Side-chain replacements in a nanobody against 4-hydroxybenzoyl-CoA thioesterase

The target is 4-hydroxybenzoyl-CoA thioesterase from Planctomycetota, possibly a single domain of it: MSCTFKTTRRVEFHETDMAGIVHFANFYKYMEQAEHEYFRSLGLTIVDKQADGSIIGWPRVSAQCSFESPAYYGDLLEIRLNIERIGVKSLTMEYDLWRGKTKIARGRMKTVCCQFTHGSPMQSIAIPEWMLLKFEASMDQAE

The starting nanobody, numbered sequentially like the target, is: EVQLVESGGGVVQPGGSLRLSCVASRIIFSLISMAWYRQTPGNQRDWLATIGPLGGSLYADSVKGRFTVSRDNAKNTVYLQMNSLRPEDTALYYCRDKKYKYWGQGTLVTVSS

Here is the predicted structure of the unmutated complex.
């Protein structure tokens, strides 16, 4: 199956328990790493300072992960990211984590495009067109 | 249901130009990104260009500088201006809406000497 973006991560000792099995919470860190690498591959950042001093950011509003097989110390995980949906103000991303042909986990995160202005509450905004075009084009160029 | 109708295909000599049109119906066209693709027999569809609701555009490297995407929101129409055409540009050309992901029927472009 094609995916919008993929990367790898080697499981390190501090991410595992006494049996060498990755603690479930670290899968959220793996998905976050993939998200940040994806943004960087498009020339974007998850915290983008505007000329007027405001910041465009992407707070998460939901996150979930299902665990199918254990991951062990020293495993090389392939993390496949797909954009499930581009909303007016939101992105929903799916993650599939593999060790070779073994499915390890599946995750889903929803994030919202927000503008932060000093001294004002955070406000959700429509995804700027220049970002929207990059997300849409990357989906057209999926592997 | 969304309907997309491509037109403007034809036969042209190398170095020539064509302008493709795609008329969209039953969508809020002014709010949706539109894209152009092409396909040769036995291959998957290749993305060429995307144009956003506000007129910003992106191009695949293979067509950058030769193709220009544009839109006329009053006519619910997206265009692909193709210049400096080459034999390898011979393909069936499709438009696609980027929100509902419908495809048109395609219009054939043949570049031959």
């Amino acid at each position: 199956m094609s995916c919008t973006f993929k990367t790898t991560r080697r499981v390190e000792f501090h991410e595992t328990d006494m049996a060498g099995i990755v603690h479930f919470a670290n899968f959220y860190k793996y998905m976050e790493q993939a998200e940040h690498e994806y943004f960087r591959s498009l020339g974007l950042t998850i915290v983008d300072k505007q000329a007027d001093g405001s910041i465009i950011g992407w707070p998460r509003v939901s996150a979930q992960c299902s665990f199918e097989s254990p991951a062990y110390y020293g495993d090389l995980l392939e993390i496949r990211l797909n954009i499930e949906r581009i909303g007016v103000k939101s992105l929903t991303m799916e993650y599939d984590l593999w060790r070779g042909k073994t499915k390890i986990a599946r995750g889903r995160m929803k994030t919202v495009c927000c503008q932060f202005t000093h001294g004002s509450p955070m406000q959700s905004i429509a995804i700027p067109e220049w970002m929207l075009l990059k997300f849409e084009a990357s989906m057209d160029q999926a592997e | 249901e969304v309907q997309l109708v491509e037109s403007g295909g034809g036969v042209v000599q190398p170095g020539g130009s064509l302008r493709l049109s795609c008329v969209a119906s039953r969508i809020i066209f002014s709010l949706i990104s539109m894209a152009w693709y092409r396909q040769t027999p036995g291959n998957q569809r290749d993305w060429l260009a995307t144009i956003g609701p506000l007129g910003g555009s992106l191009y695949a490297d293979s067509v950058k500088g030769r193709f220009t995407v544009s839109r006329d929101n009053a006519k619910n129409t997206v265009y692909l201006q193709m210049n400096s055409l080459r034999p390898e540009d011979t393909a069936l050309y499709y438009c696609r809406d980027k929100k509902y992901k419908y495809w048109g029927q395609g219009t054939l472009v043949t570049v031959s000497s």

All structures and effects of sequence changes described here are computed predictions, not measurements.

1. The first variant has glutamate in place of Leu54 in CDR2, where leucine rests against the target's Glu129 and hydrogen-bonds to it through the backbone. Predicted affinity is essentially unchanged, so the starting design remains the parent, the best design so far. Glutamate keeps both contacts despite bringing like charges together, which suggests that the backbone matters more here than the side chain.

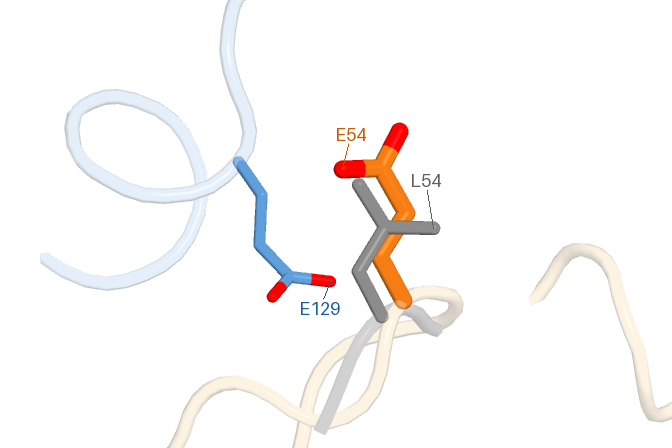
Glutamate in place of Leu54 beside target Glu129, with the old side chain gray, the new one orange and the target blue. Here and below, any dashes link polar atoms that lie close in one sampled model; the discussion ignores those that don't recur across predictions.

2. Serine is tried in place of Thr50, a CDR2 residue lying against target Leu133. The variant is expected to be a stronger binder and becomes the parent. Serine only grazes Leu133, and the binder's Trp47 loses its packing on target Asp140. However, the binder's Arg96 gains a salt bridge to Asp140, and its Gly55 a backbone hydrogen bond to target Glu129. Losing a methyl group may let the nanobody settle differently.

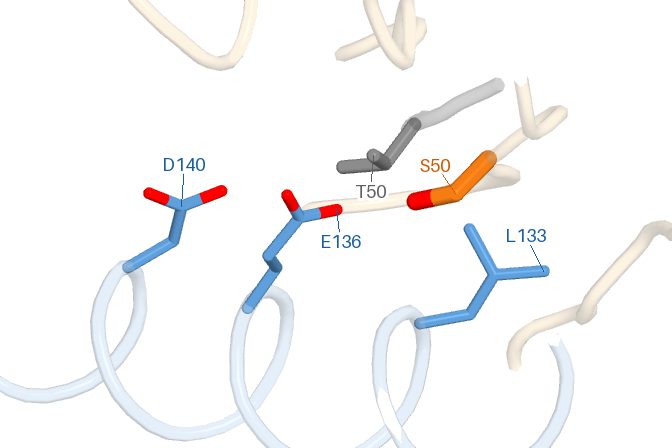
Serine in place of Thr50, with target Leu133, Glu136 and Asp140.

3. In CDR1, valine goes in place of Ile32, which has no stable contact with the target. Predicted affinity stays level, and the parent is kept. Valine makes no steady contact either, and a salt bridge from the binder's Arg96 to target Glu143 disappears at no evident cost.

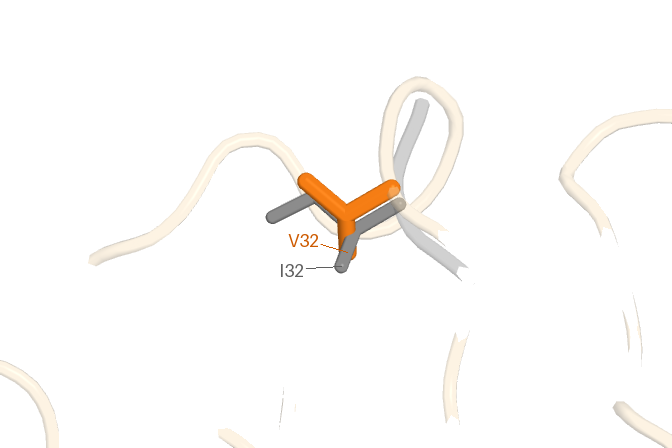
Valine in place of Ile32, with no target residue near enough to draw.

4. This variant has asparagine in place of Lys98, a CDR3 residue that packs against target Glu136 and forms a salt bridge with Asp140. It is expected to bind about as well as the parent, which stands. Asparagine gives up the bridge but both touches and hydrogen-bonds to Glu136. Elsewhere, the binder's Trp47 meets target Gln141, and its Arg96 packs on Asp140 while losing Glu143. These changes may roughly cancel.

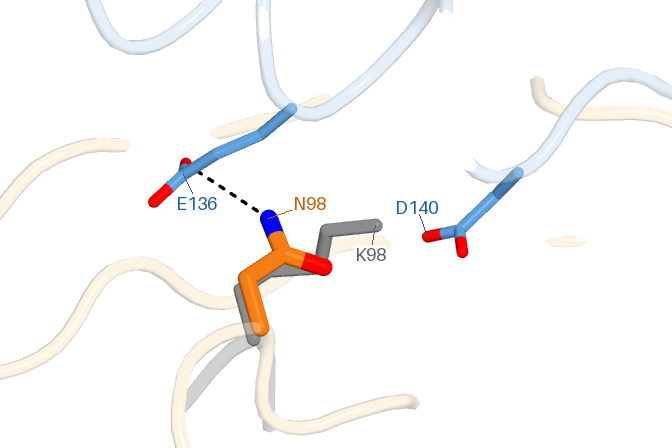
Asparagine in place of Lys98, with target Glu136 and Asp140.

5. Glutamate is introduced in place of Gly56, whose CDR2 backbone hydrogen-bonds to target Glu129. There is no appreciable change in predicted affinity, and the replacement is dropped. The bond survives, and the new side chain lies against target Glu129 and Trp130. A flexible side chain evidently fits, though any benefit may be offset by its negative charge.

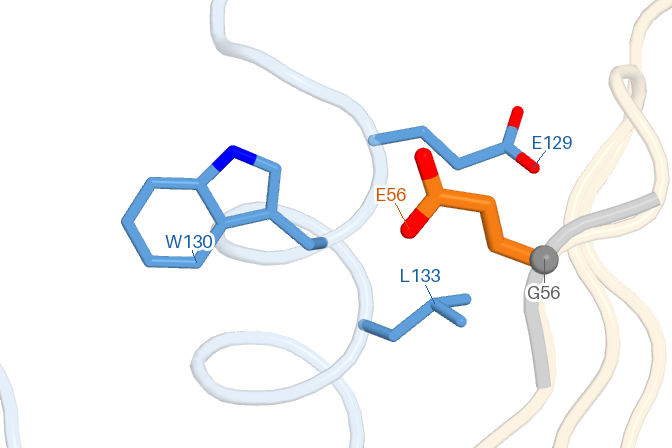
Glutamate in place of Gly56, with target Glu129, Trp130 and Leu133.

6. Also in CDR2, glutamine is put in place of Gly52, which lightly brushes target Glu129 and Leu133. Predicted affinity is far lower, and the parent is retained. The variant cannot be placed reliably on the target, so its contacts are unknown. Glycine may be needed to let the loop approach the target helix, or to hold the loop's shape.

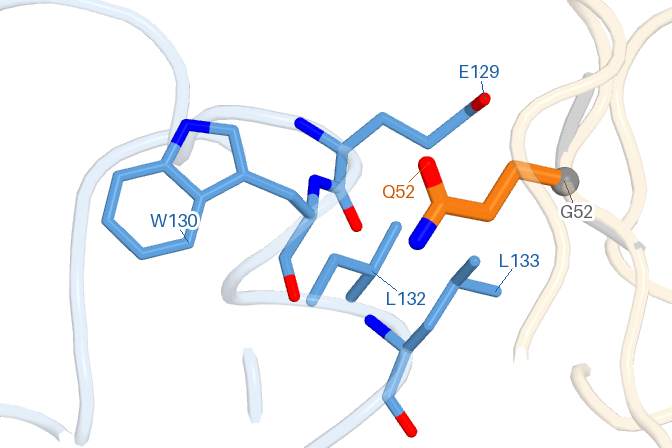
Glutamine in place of Gly52, overlaid on the parent's pose, with target Glu129, Trp130, Leu132 and Leu133.

7. Methionine is tried in place of Lys98, the residue touching target Glu136 and paired with Asp140. Predicted affinity is higher, and this variant becomes the parent. Methionine keeps the packing on Glu136 without the salt bridge, and the binder's Arg96 loses its link to target Glu143. Since asparagine removed the charge without benefit, a long nonpolar side chain may be what suits this spot, covering the glutamate's carbon atoms with little cost in shedding water.

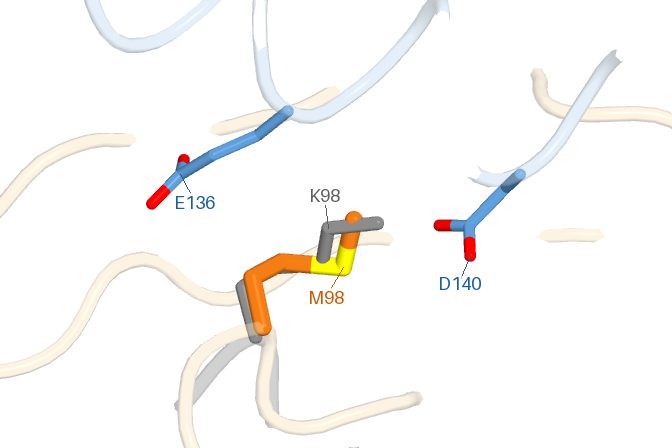
Methionine in place of Lys98, with target Glu136 and Asp140.

8. The next variant carries phenylalanine in place of Ile51, a CDR2 residue in marginal contact with target Leu133. It is expected to be a stronger binder and is carried forward. Phenylalanine is just as peripheral, but the binder's framework residues Gln44, Arg45 and Trp47 now make backbone-mediated hydrogen bonds with target Gln141, while its Tyr37 loses a bond to Asp140. The effect appears indirect, and the local contacts do not explain it.

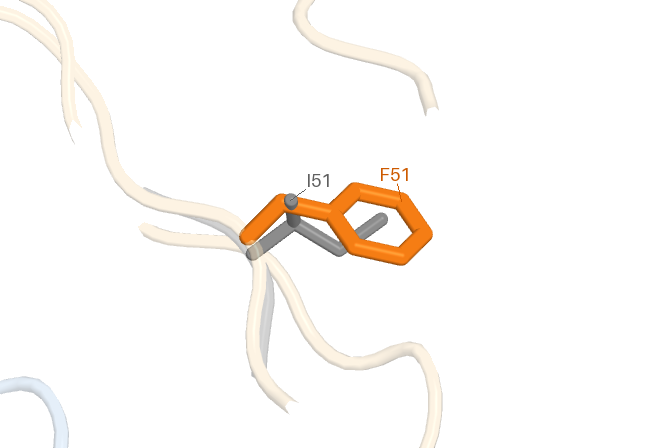
Phenylalanine in place of Ile51, with no target residue near enough to draw.

9. Tyrosine goes in place of Gly56, which meets target Glu129 through its backbone. The result is expected to be a weaker binder and is set aside. Like glutamate earlier, tyrosine keeps that bond and packs on target Glu129 and Trp130. The binder's Tyr37 regains Asp140 and its Ser50 packs on Leu133, but the framework bonds to Gln141 vanish. A rigid ring may be harder to accommodate than a flexible chain.

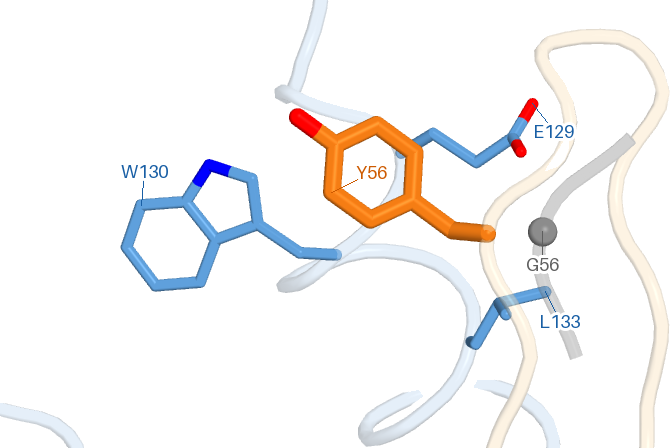
Tyrosine in place of Gly56, with target Glu129, Trp130 and Leu133.

10. In CDR3, leucine is put in place of Lys101, which rests on target Met139. Predicted affinity is higher, making this variant the new parent. Leucine packs on the same methionine, and no other contact changes. A hydrophobic side chain is probably a better partner for this nonpolar residue than a charged one.

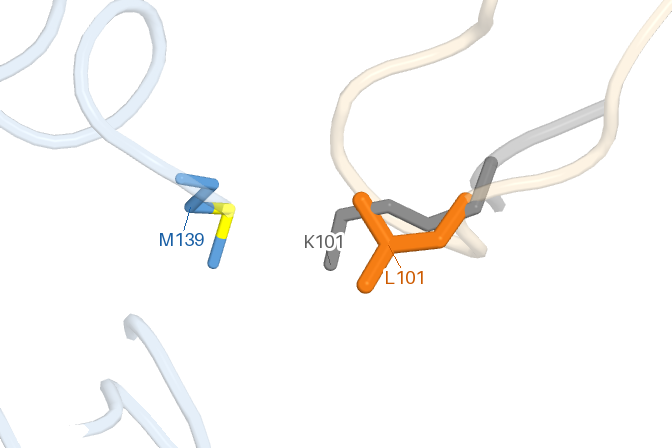
Leucine in place of Lys101, with target Met139.

11. Lysine returns in place of Met98, which packs against target Glu136. This variant is expected to be a much weaker binder, so methionine stays. Lysine keeps the packing, bonds to the Glu136 backbone and restores the salt bridge to Asp140, which the binder's Tyr37 also engages again. Yet the framework lets go of target Gln141. Lysine may favor an arrangement around Asp140 that competes with that grip, showing that an added salt bridge need not help.

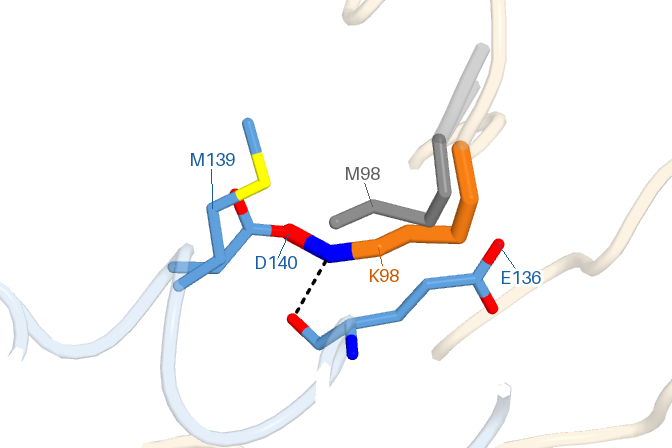
Lysine in place of Met98, with target Glu136, Met139 and Asp140.

12. Arginine is tried in place of Pro53, a CDR2 residue that skims target Glu129 and Leu132. Predicted affinity hardly moves, and the parent is kept. The new residue hydrogen-bonds to Glu129 through its backbone but forms no salt bridge, so its charge seems to go unused.

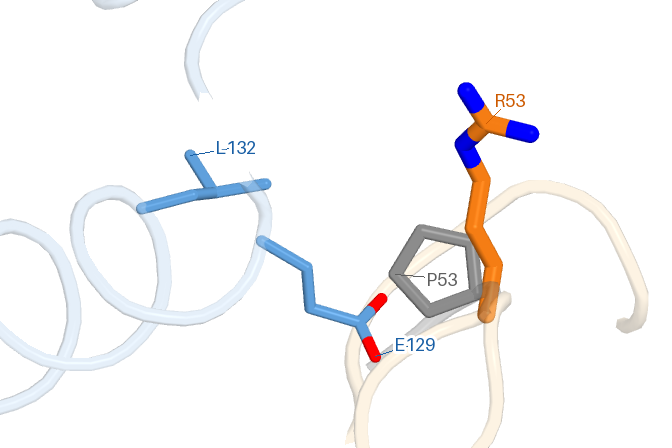
Arginine in place of Pro53, with target Glu129 and Leu132.

13. Isoleucine returns in place of Phe51, which only grazes target Leu133. The variant is expected to bind much like the parent, and phenylalanine is retained. Isoleucine is equally marginal, and the framework bonds to target Gln141 persist. With Leu101 now in the binder, the ring appears dispensable, so its earlier benefit may have depended on context.

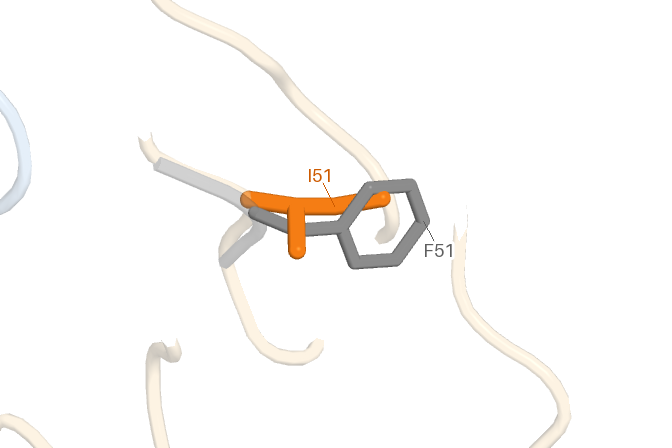
Isoleucine in place of Phe51, with no target residue near enough to draw.

14. This variant has histidine in place of Arg96, the CDR3 residue paired with target Asp140. Predicted affinity is much lower, and arginine is kept. The nanobody shifts on the target, and histidine packs on and hydrogen-bonds to Gln141, while the framework bonds to that residue are lost. Shorter and mostly uncharged, histidine probably cannot supply the salt bridge that steadies the pose.

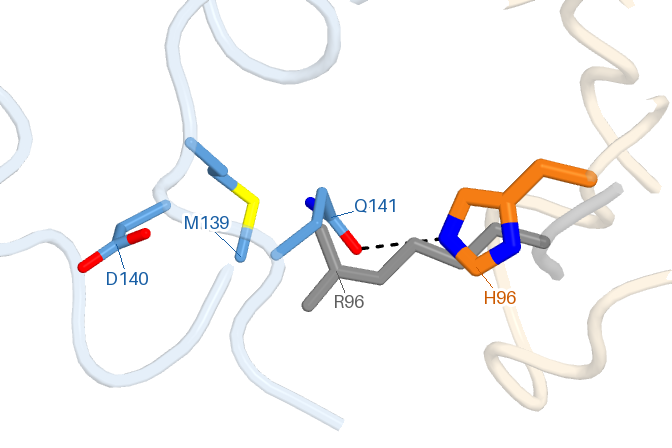
Histidine in place of Arg96, with target Met139, Asp140 and Gln141.

15. In CDR1, histidine goes in place of Ser33, which hydrogen-bonds to target Glu136. A weaker binder is expected, and the parent stands. Histidine preserves the bond and adds packing against target Glu129, Leu132, Leu133 and Glu136. That extra contact may amount to crowding, with a polar ring pressed into a space better suited to serine.

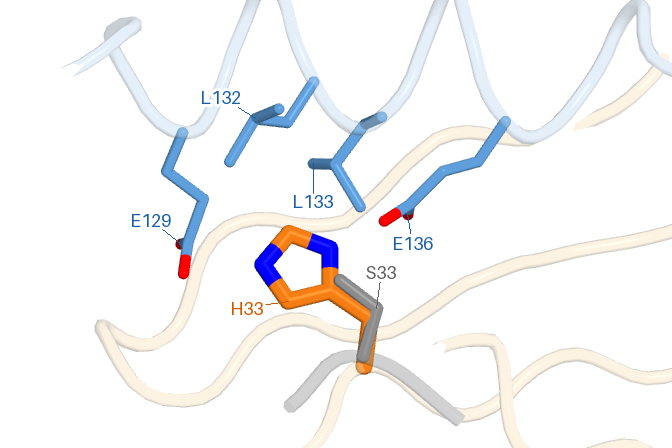
Histidine in place of Ser33, with target Glu129, Leu132, Leu133 and Glu136.

16. Methionine is put in place of Leu54, which touches target Glu129 and bonds to it through the backbone. Predicted affinity is about the same, and leucine stays. Both contacts persist, as they did with glutamate, again suggesting that this position is indifferent to its side chain.

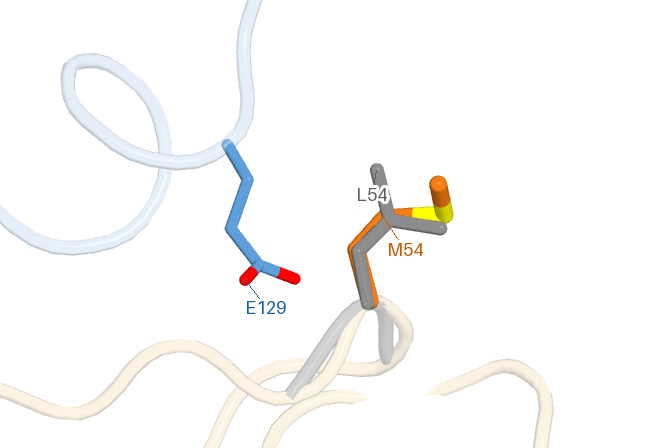
Methionine in place of Leu54, with target Glu129.

The best design overall comes from variant 10 and carries Ser50, Phe51, Met98 and Leu101. Its interface is modelled with confidence, and it is expected to be a far stronger binder than the starting nanobody. Its sequence is: EVQLVESGGGVVQPGGSLRLSCVASRIIFSLISMAWYRQTPGNQRDWLASFGPLGGSLYADSVKGRFTVSRDNAKNTVYLQMNSLRPEDTALYYCRDMKYLYWGQGTLVTVSS

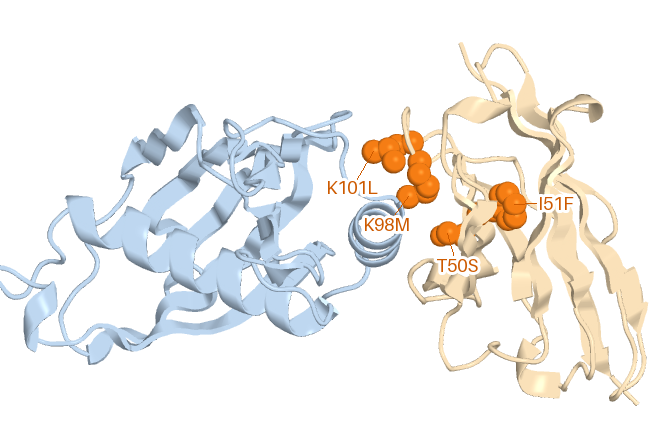
The final complex, with the target pale blue, the binder pale orange and side chains that differ from the start as orange spheres.

The predictions favor a binder that follows the target's helix from Glu129 to Ala137 and holds the loop after it. At the Glu129 end, the binder's backbone at positions 54 and 56 supplies hydrogen bonds, while its Leu58 covers target Leu133 and Lys134. Close to the helix, small residues are preferred: glycine at binder position 52, serine at 50, and serine at 33 to bond with target Glu136. Toward the loop, the predictions favor nonpolar side chains, methionine at 98 against Glu136 and leucine at 101 against Met139, together with arginine at 96 to pair with Asp140. The binder's Trp47 packs on target Ala137 and joins Gln44 and Arg45 in bonding to Gln141.

Binder positions 32, 51, 53 and 54 appear tolerant of the alternatives tried. The predictions argue against bulk at 33 and 52, an aromatic ring at 56, lysine at 98 or 101, and giving up Arg96. Although this surface is acidic, they favor one well-placed salt bridge with nonpolar packing beside it over additional positive charge.